Binding the small subunit of Allobaculum exodeoxyribonuclease VII with an antibody Fv

The surface this antibody covered on the exodeoxyribonuclease VII small subunit from Allobaculum was mostly helical, with loops at its edges. VH set a cluster of aspartates against a basic stretch, while its third CDR and the VL loops met hydrophobic side chains bordered by charged ones. All structures here were modelled, and every binding outcome was predicted from them rather than measured.

Target sequence: MVQKTTAIPAPLDAQGQPMSFQKAMKRLEEIVNQLNDPNLDLETALVLYKEGLQISQFCSQQLDQFQMEMNQLSAQANRGDVHEA

Starting design: VH: EVQLVQSGAEVKKPGESLRISCKGSGYTFYSYYIEWVRQMPGKGLEWMGDIDIDDGDTTYSPSFQGHVTISADKSISTAYLQWSSLKASDTAMYYCARSDGLPGRPLGYWGQGTLVTVSS VL: DIVMTQTPLSLPVTPGEPASISCKSSQSLYDPLFELDFLTWYLQKPGQSPQLLIYWAKKRYSGVPDRFSGSGSGTDFTLKISRVEAEDVGVYYCQNYHNGQYTFGQGTKLEIK

This is the structural model for those sequences.
Amino acid sequence: MVQKTTAIPAPLDAQGQPMSFQKAMKRLEEIVNQLNDPNLDLETALVLYKEGLQISQFCSQQLDQFQMEMNQLSAQANRGDVHEA
Amino acid sequence: EVQLVQSGAEVKKPGESLRISCKGSGYTFYSYYIEWVRQMPGKGLEWMGDIDIDDGDTTYSPSFQGHVTISADKSISTAYLQWSSLKASDTAMYYCARSDGLPGRPLGYWGQGTLVTVSS
Amino acid sequence: DIVMTQTPLSLPVTPGEPASISCKSSQSLYDPLFELDFLTWYLQKPGQSPQLLIYWAKKRYSGVPDRFSGSGSGTDFTLKISRVEAEDVGVYYCQNYHNGQYTFGQGTKLEIK
């Protein structure tokens, strides 16, 4: 049984727009690259880590939603429910 | 090292078109936005807009929407600021800048500026 | 739109004395996710591009001397220079980033009396 939860708000991009999944993944990759900098101070690392957690949670929620949609389409195809025009 | 190198000074007449450039080096150019900032003679800094180099998405300050065009060519690591018809009021110093990639978008890297003079 | 108001607009200072510059925003710059104020300070020395001094209201940028400090939260922010040196001459700007847009204060010109 799938429980419906309130969607996590999309993080904002640099233009103040809701991030697409693709932009969120790109930002997450950039954060990881910055966290690998050996000269990064602890305070900045913690701020980037916090941002990375927010984006990762958003991306996970989007993938879970996509998985549910794919499962519904597969169930319809297996039952033959899609034989209409 | 991160560098932003802008095109040279321009002297133009009203009604002429102009495109100035900002070339980035020392980093993965498409990973960061390029910001454009105007400074009129004797005045303060004004943000004009920016571009996501990766996909070309632009945002303009309401004061500059429809007055300039921001674009980029990521194959040569270059962003552009363009006017189709210059006015004398466009006389200013123009900077490009890049953030450090941190929340709050502090601008740690600045080009040297391009002086544009528009006079009849 | 956010309005950033700096005071004073002109600040003559004797070398070795402290200086203080105020920046007030029309809206809070506090971000509850990061628990930070997104307020940035720049110095533009005569004939130069702006340079980053302080970000997140209080954090000094790499290479910025300890005599510079930032304070404040919400809508009221202060840049302090504990002992002004001749090289500190120029125009100081506060700036915020909000809803995809940057806004600068009008600037404070620091000069030697």

Numbering is sequential along each chain. Binder residues are marked VH or VL, and unmarked residues belong to the target.

Step 1 made VL F34P, replacing a CDR-L1 ring that rested on target V47 and E51. The change was expected to hurt. Proline only grazed V47 and K50, probably too small to cover the same stretch of helix.

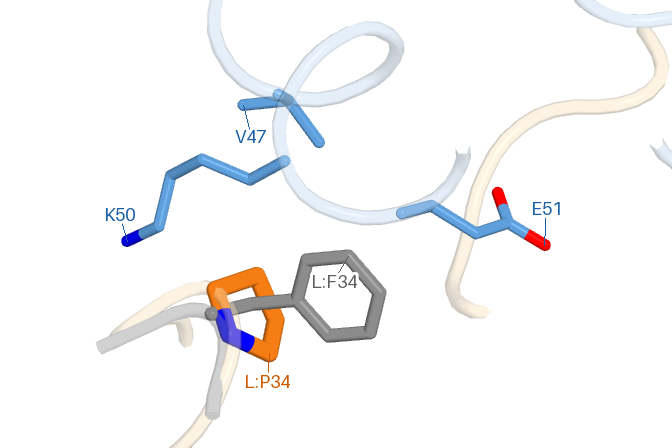
VL F34P beside target V47, K50 and E51, with the old side chain gray, the new one orange and target residues blue. These views use one predicted model apiece and draw its polar contacts as dashes; the text counts only contacts that most of the models share.

Step 2 paired VL F34Y, at the same ring, with VL E35L, where glutamate had brushed K50. This variant was expected to be a weaker binder than the start. Tyrosine lay against E51 and hydrogen-bonded to it but left V47, while leucine still brushed K50. Uncovering V47 may have been the cost, though neither change was tested alone.

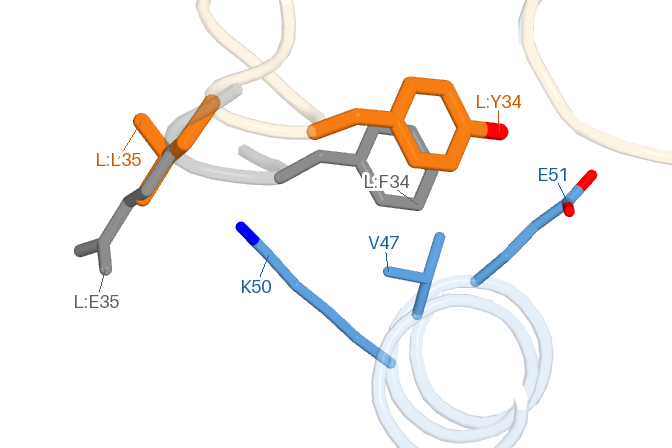
VL F34Y and VL E35L near target V47, K50 and E51.

In step 3, VL was left alone and VH L102R replaced a CDR-H3 leucine lying against L48. It was predicted to be highly damaging. Arginine leaned on T44 instead, and although hydrogen bonds formed elsewhere, VH Y30 lost K26 and VL F34 lost V47. A long, charged side chain probably fitted poorly beside L48.

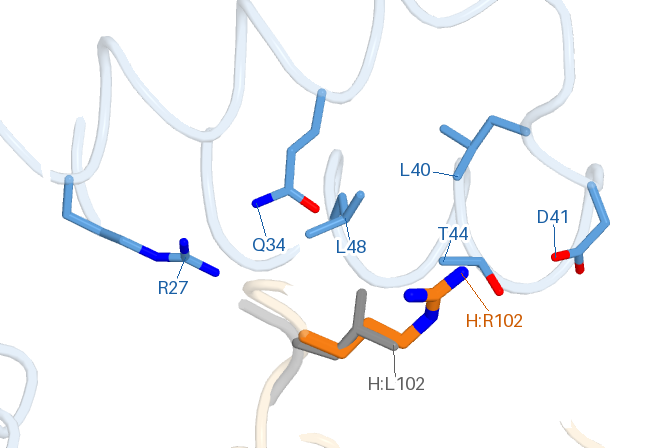
VH L102R among target R27, Q34, T44 and L48.

Step 4 combined VH G101L, at a glycine whose backbone hydrogen-bonded to R27 and Q34, with VL F34N, at the ring over V47 and E51. A much weaker binder was expected. Leucine kept the R27 bond and met E30 but lost Q34, asparagine found no lasting contact, and VH D52 lost its salt bridge to K23. Either site could have been responsible.

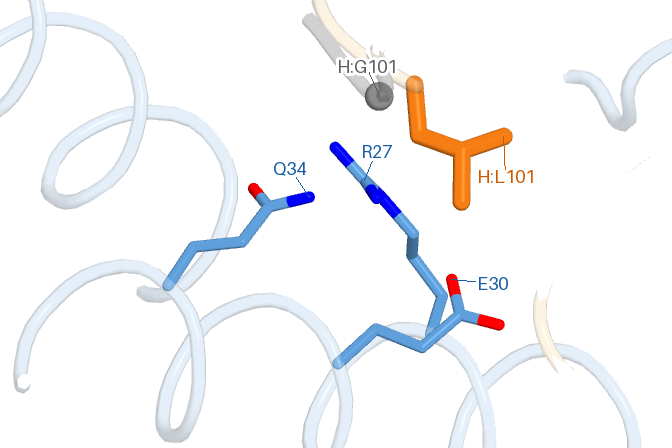
VH G101L beside target R27, E30 and Q34.

Step 5, VL K59S, replaced a CDR-L2 lysine that formed salt bridges with D41 and E43. This was expected to hurt badly. The complex could not be modelled reliably, so no new contacts could be read. Serine, short and neutral, presumably could not engage that acidic pair.

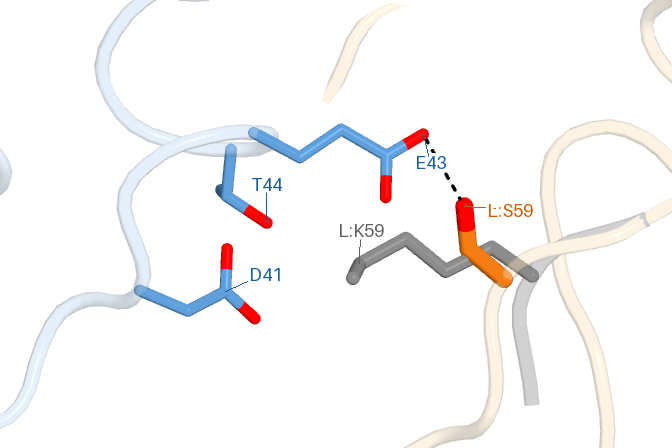
VL K59S near target D41, E43 and T44.

Step 6 introduced VH Y30K, where the backbone had bonded to K26, and VH L102D, at the leucine against L48. Together they were predicted to be very damaging. Again the binder's placement was uncertain. A carboxylate beside hydrophobic L48 or a lysine near the basic stretch might have been unfavorable.

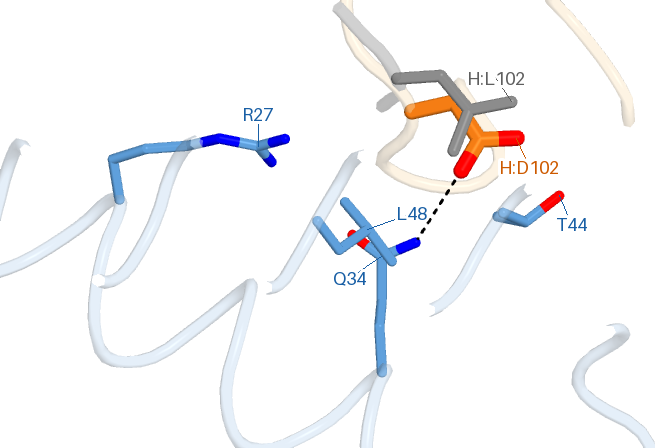
VH L102D among target R27, Q34, T44 and L48.

Step 7 made VL L33Y, at a CDR-L1 leucine that touched Q54. The change was predicted to be advantageous and was carried forward in the best design so far. Tyrosine kept Q54, extended to I8, P9 and K50, and made hydrogen bonds with K50 involving each residue's backbone. The larger ring likely helped by spanning the target's N-terminal loop and the helix.

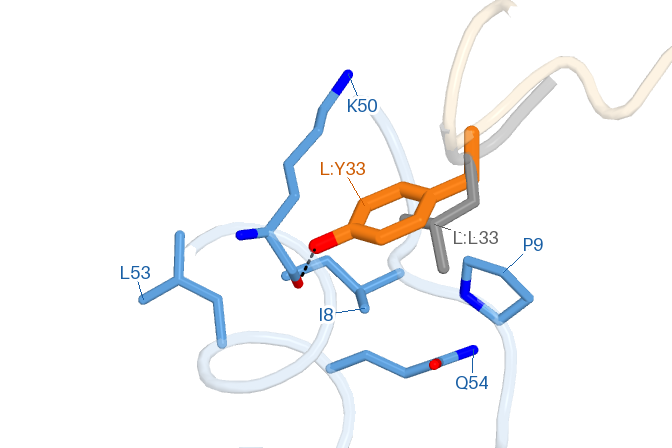
VL L33Y among target I8, P9, K50 and Q54.

Step 8 exchanged that loop-spanning tyrosine through VL Y33H and added VL G100A, at a CDR-L3 glycine that skimmed A14. The pair was expected to bind much more weakly than the best design so far. Histidine held only Q54, alanine met A14 and Q15, and VH P103 came away from E51. The alanine's gains apparently fell short of the losses.

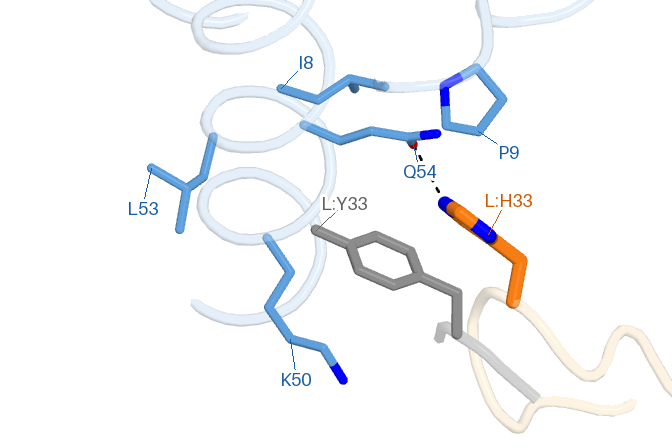
VL Y33H among target I8, P9, K50 and Q54.

Step 9 reverted the same tyrosine with VL Y33L and made VL L36R, at a leucine resting on V47. The combination was expected to hurt greatly. Arginine kept V47 and formed a salt bridge with E43, but the restored leucine retained just a backbone bond to K50, and VH P103 lost E51. Giving up the tyrosine probably explained at least part of the drop.

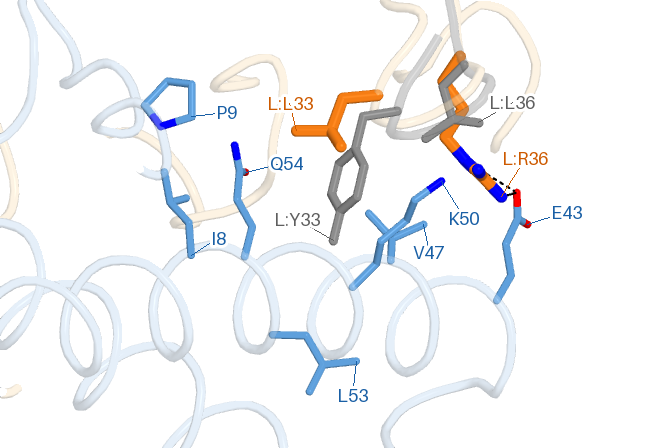
VL Y33L and VL L36R with target I8, P9, E43, V47, K50 and Q54.

Step 10 brought in VH Y33D, at a tyrosine by then only just touching K23, and VH G101D, at the glycine bonded to R27 and Q34. These were predicted to be severely damaging. VH D33 made no stable contact. VH D101 paired with R27 but lost Q34 and sat near E30, while VL Y33 loosened from K50. Repulsion from E30 may have contributed.

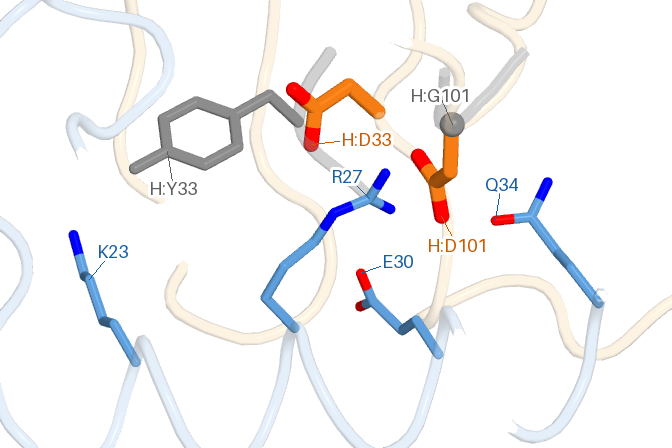
VH G101D and VH Y33D with target K23, R27, E30 and Q34.

Step 11 put the opposite charge on that glycine with VH G101K. A weaker binder was expected. Lysine preserved both backbone bonds and formed a salt bridge with E30, but VH Y32 lost its hold on E30 and VH D52 its bridge to K23. Despite some gains in VL, the lysine seemed to compete with VH Y32 for the same glutamate.

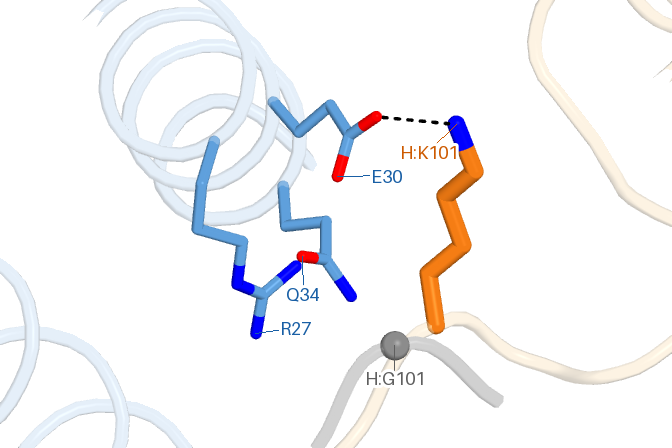
VH G101K beside target R27, E30 and Q34.

Step 12 joined VH Y33R, at the edge of K23, with VL F34W, over V47 and E51. The result was expected to be a far weaker binder. Arginine merely grazed Q15, and tryptophan covered V47, K50 and E51 while VH P103 lost E51. The bulkier ring may have crowded that proline, but its effect could not be separated from the arginine's.

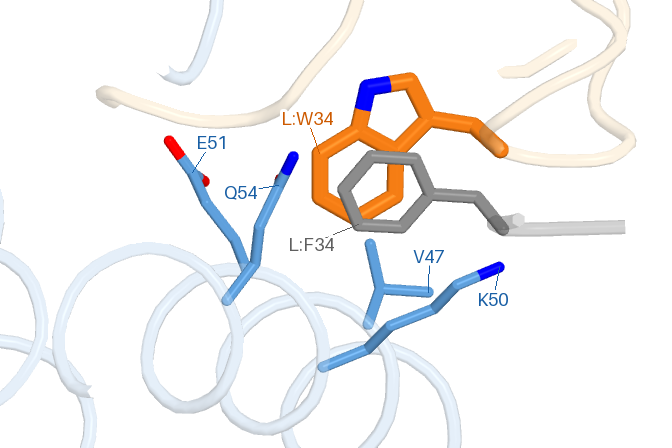
VL F34W beside target V47, K50, E51 and Q54.

Step 13 made VH Y32L, at a tyrosine that lay on E30 and hydrogen-bonded to it, and VH L102V, at a leucine then against T44 and L48. The pair was expected to help, and both entered the best design so far. VH L32 settled on K26, while valine only lightly touched R27, Q34, T44 and L48. Elsewhere VH Y30 reached Q34, VH Y33 hydrogen-bonded to K23 and VL W56 met E43. The smaller side chains may together have let their neighbors seat better.

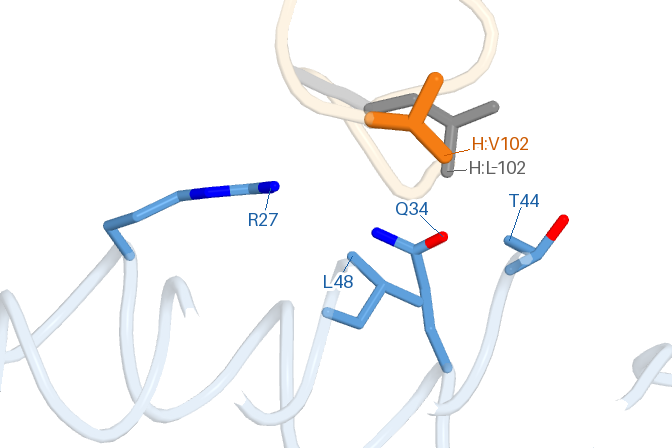
VH L102V among target R27, Q34, T44 and L48.

Step 14 repeated VH G101K on this new background, where glycine still bonded to R27 and Q34. It was predicted to be tolerated, with no clear gain, and was not kept. Lysine retained those bonds and bridged to E30, but it approached the positive R27, and VH L32 lost K26. These effects plausibly cancelled, with no tyrosine left to displace from E30.

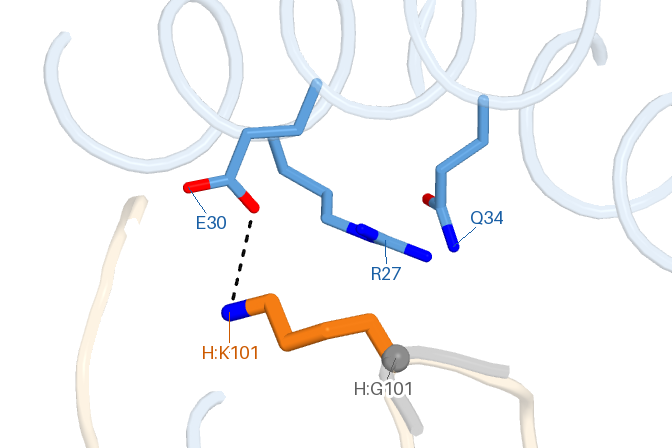
VH G101K with target R27, E30 and Q34.

Step 15 combined VH Y33H, at the tyrosine now bonded to K23, with VL L36G, at the leucine on V47. This was predicted to be strongly damaging. Neither new residue kept a stable contact, and packing against K23, E51 and I8 was lost elsewhere. Shortening both side chains probably loosened the wider interface.

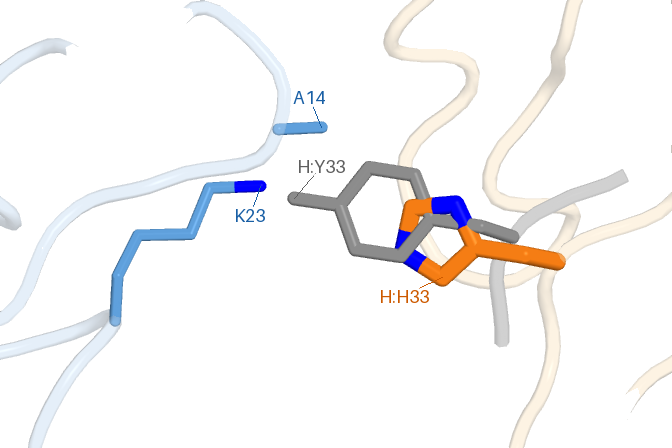
VH Y33H near target A14 and K23.

Step 16 coupled VH I53P, at a CDR-H2 residue without lasting target contact, to VH G101K, at the glycine facing R27 and Q34. Predicted binding was essentially unchanged, and neither change was kept. Proline stayed off the target, lysine made only the backbone bonds, and VH Y33 lost its bond to K23. Those preserved backbone bonds may explain the tolerance.

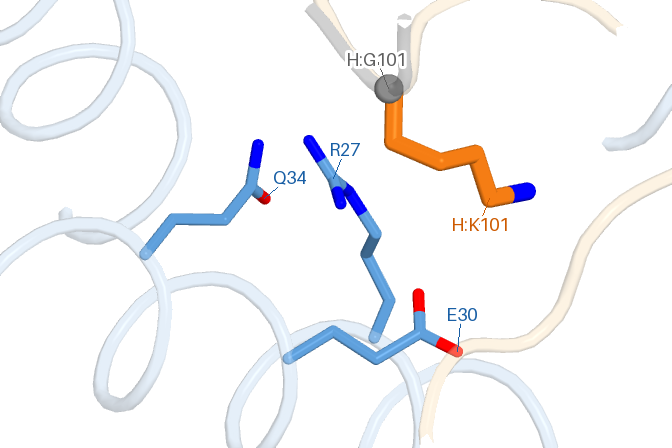
VH G101K near target R27, E30 and Q34.

Step 17, VH D52R, reversed the charge of an aspartate bridging K23 and K26. It was expected to hurt. Arginine found a salt bridge with E30 but lay against the like-charged K26, and both VH Y33 and VH D55 lost their bonds to K23. A positive charge likely disrupted the acidic cluster around these lysines.

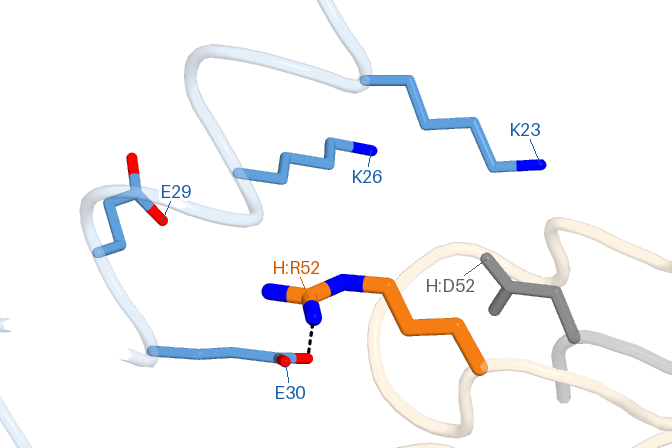
VH D52R among target K23, K26, E29 and E30.

Step 18 made VH Y30T, at a tyrosine that touched Q34 and bonded to R27 through its backbone, and VH L107I, which had no stable contact. The pair was predicted to be neutral and was not adopted. Neither new residue engaged the target, and the contacts did not explain why losing the tyrosine cost so little.

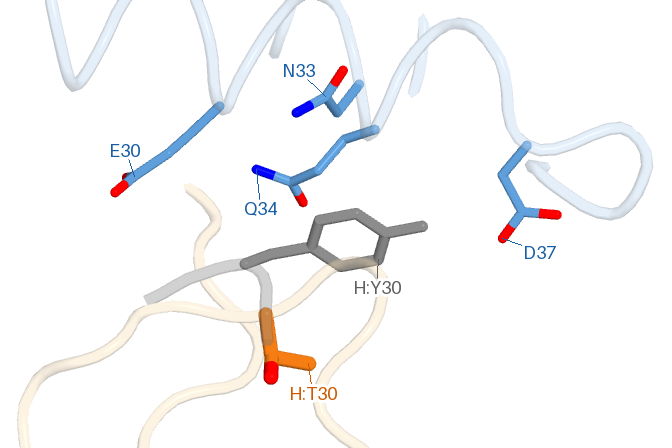
VH Y30T near target E30, N33, Q34 and D37.

The best design overall came from step 13 and carried VL L33Y, VH Y32L and VH L102V. It was expected to be a much stronger binder than the start, with moderate confidence in its modelled interface.

Final design: VH: EVQLVQSGAEVKKPGESLRISCKGSGYTFYSLYIEWVRQMPGKGLEWMGDIDIDDGDTTYSPSFQGHVTISADKSISTAYLQWSSLKASDTAMYYCARSDGVPGRPLGYWGQGTLVTVSS VL: DIVMTQTPLSLPVTPGEPASISCKSSQSLYDPYFELDFLTWYLQKPGQSPQLLIYWAKKRYSGVPDRFSGSGSGTDFTLKISRVEAEDVGVYYCQNYHNGQYTFGQGTKLEIK

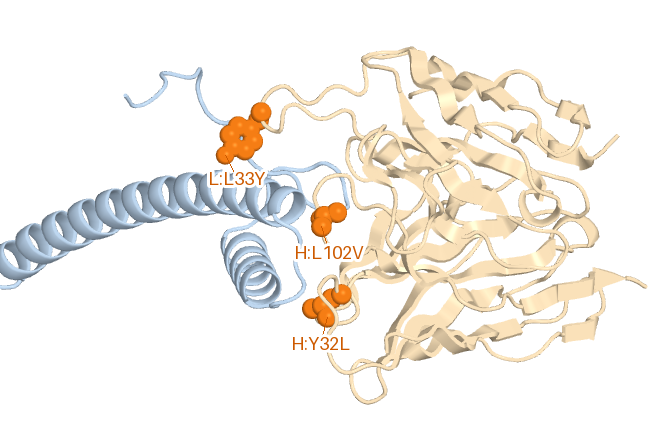
The final complex, with the target pale blue, the binder pale orange and side chains differing from the start as orange spheres.

The predictions favored complementary charge at both ends of the site: VH D52, D54, D55 and D57 around target K23 and K26, and VL K59 against target D41 and E43. Around V47 they favored hydrophobic cover from VH P103, VL F34, VL L36 and VL W56, with tyrosine at VL 33 reaching from K50 and Q54 to I8 and P9. Glycine at VH 101 sufficed for the backbone bonds to R27 and Q34, and leucine at VH 32 with valine at VH 102 was preferred as a pair.

They disfavored arginine at VH 52 or VH 102, serine at VL 59 and proline at VL 34. Every variant replacing VL F34, VL L36 or VH Y33 was also predicted to bind more weakly, although most carried a second change. New salt bridges brought no predicted gain when existing contacts were lost alongside them.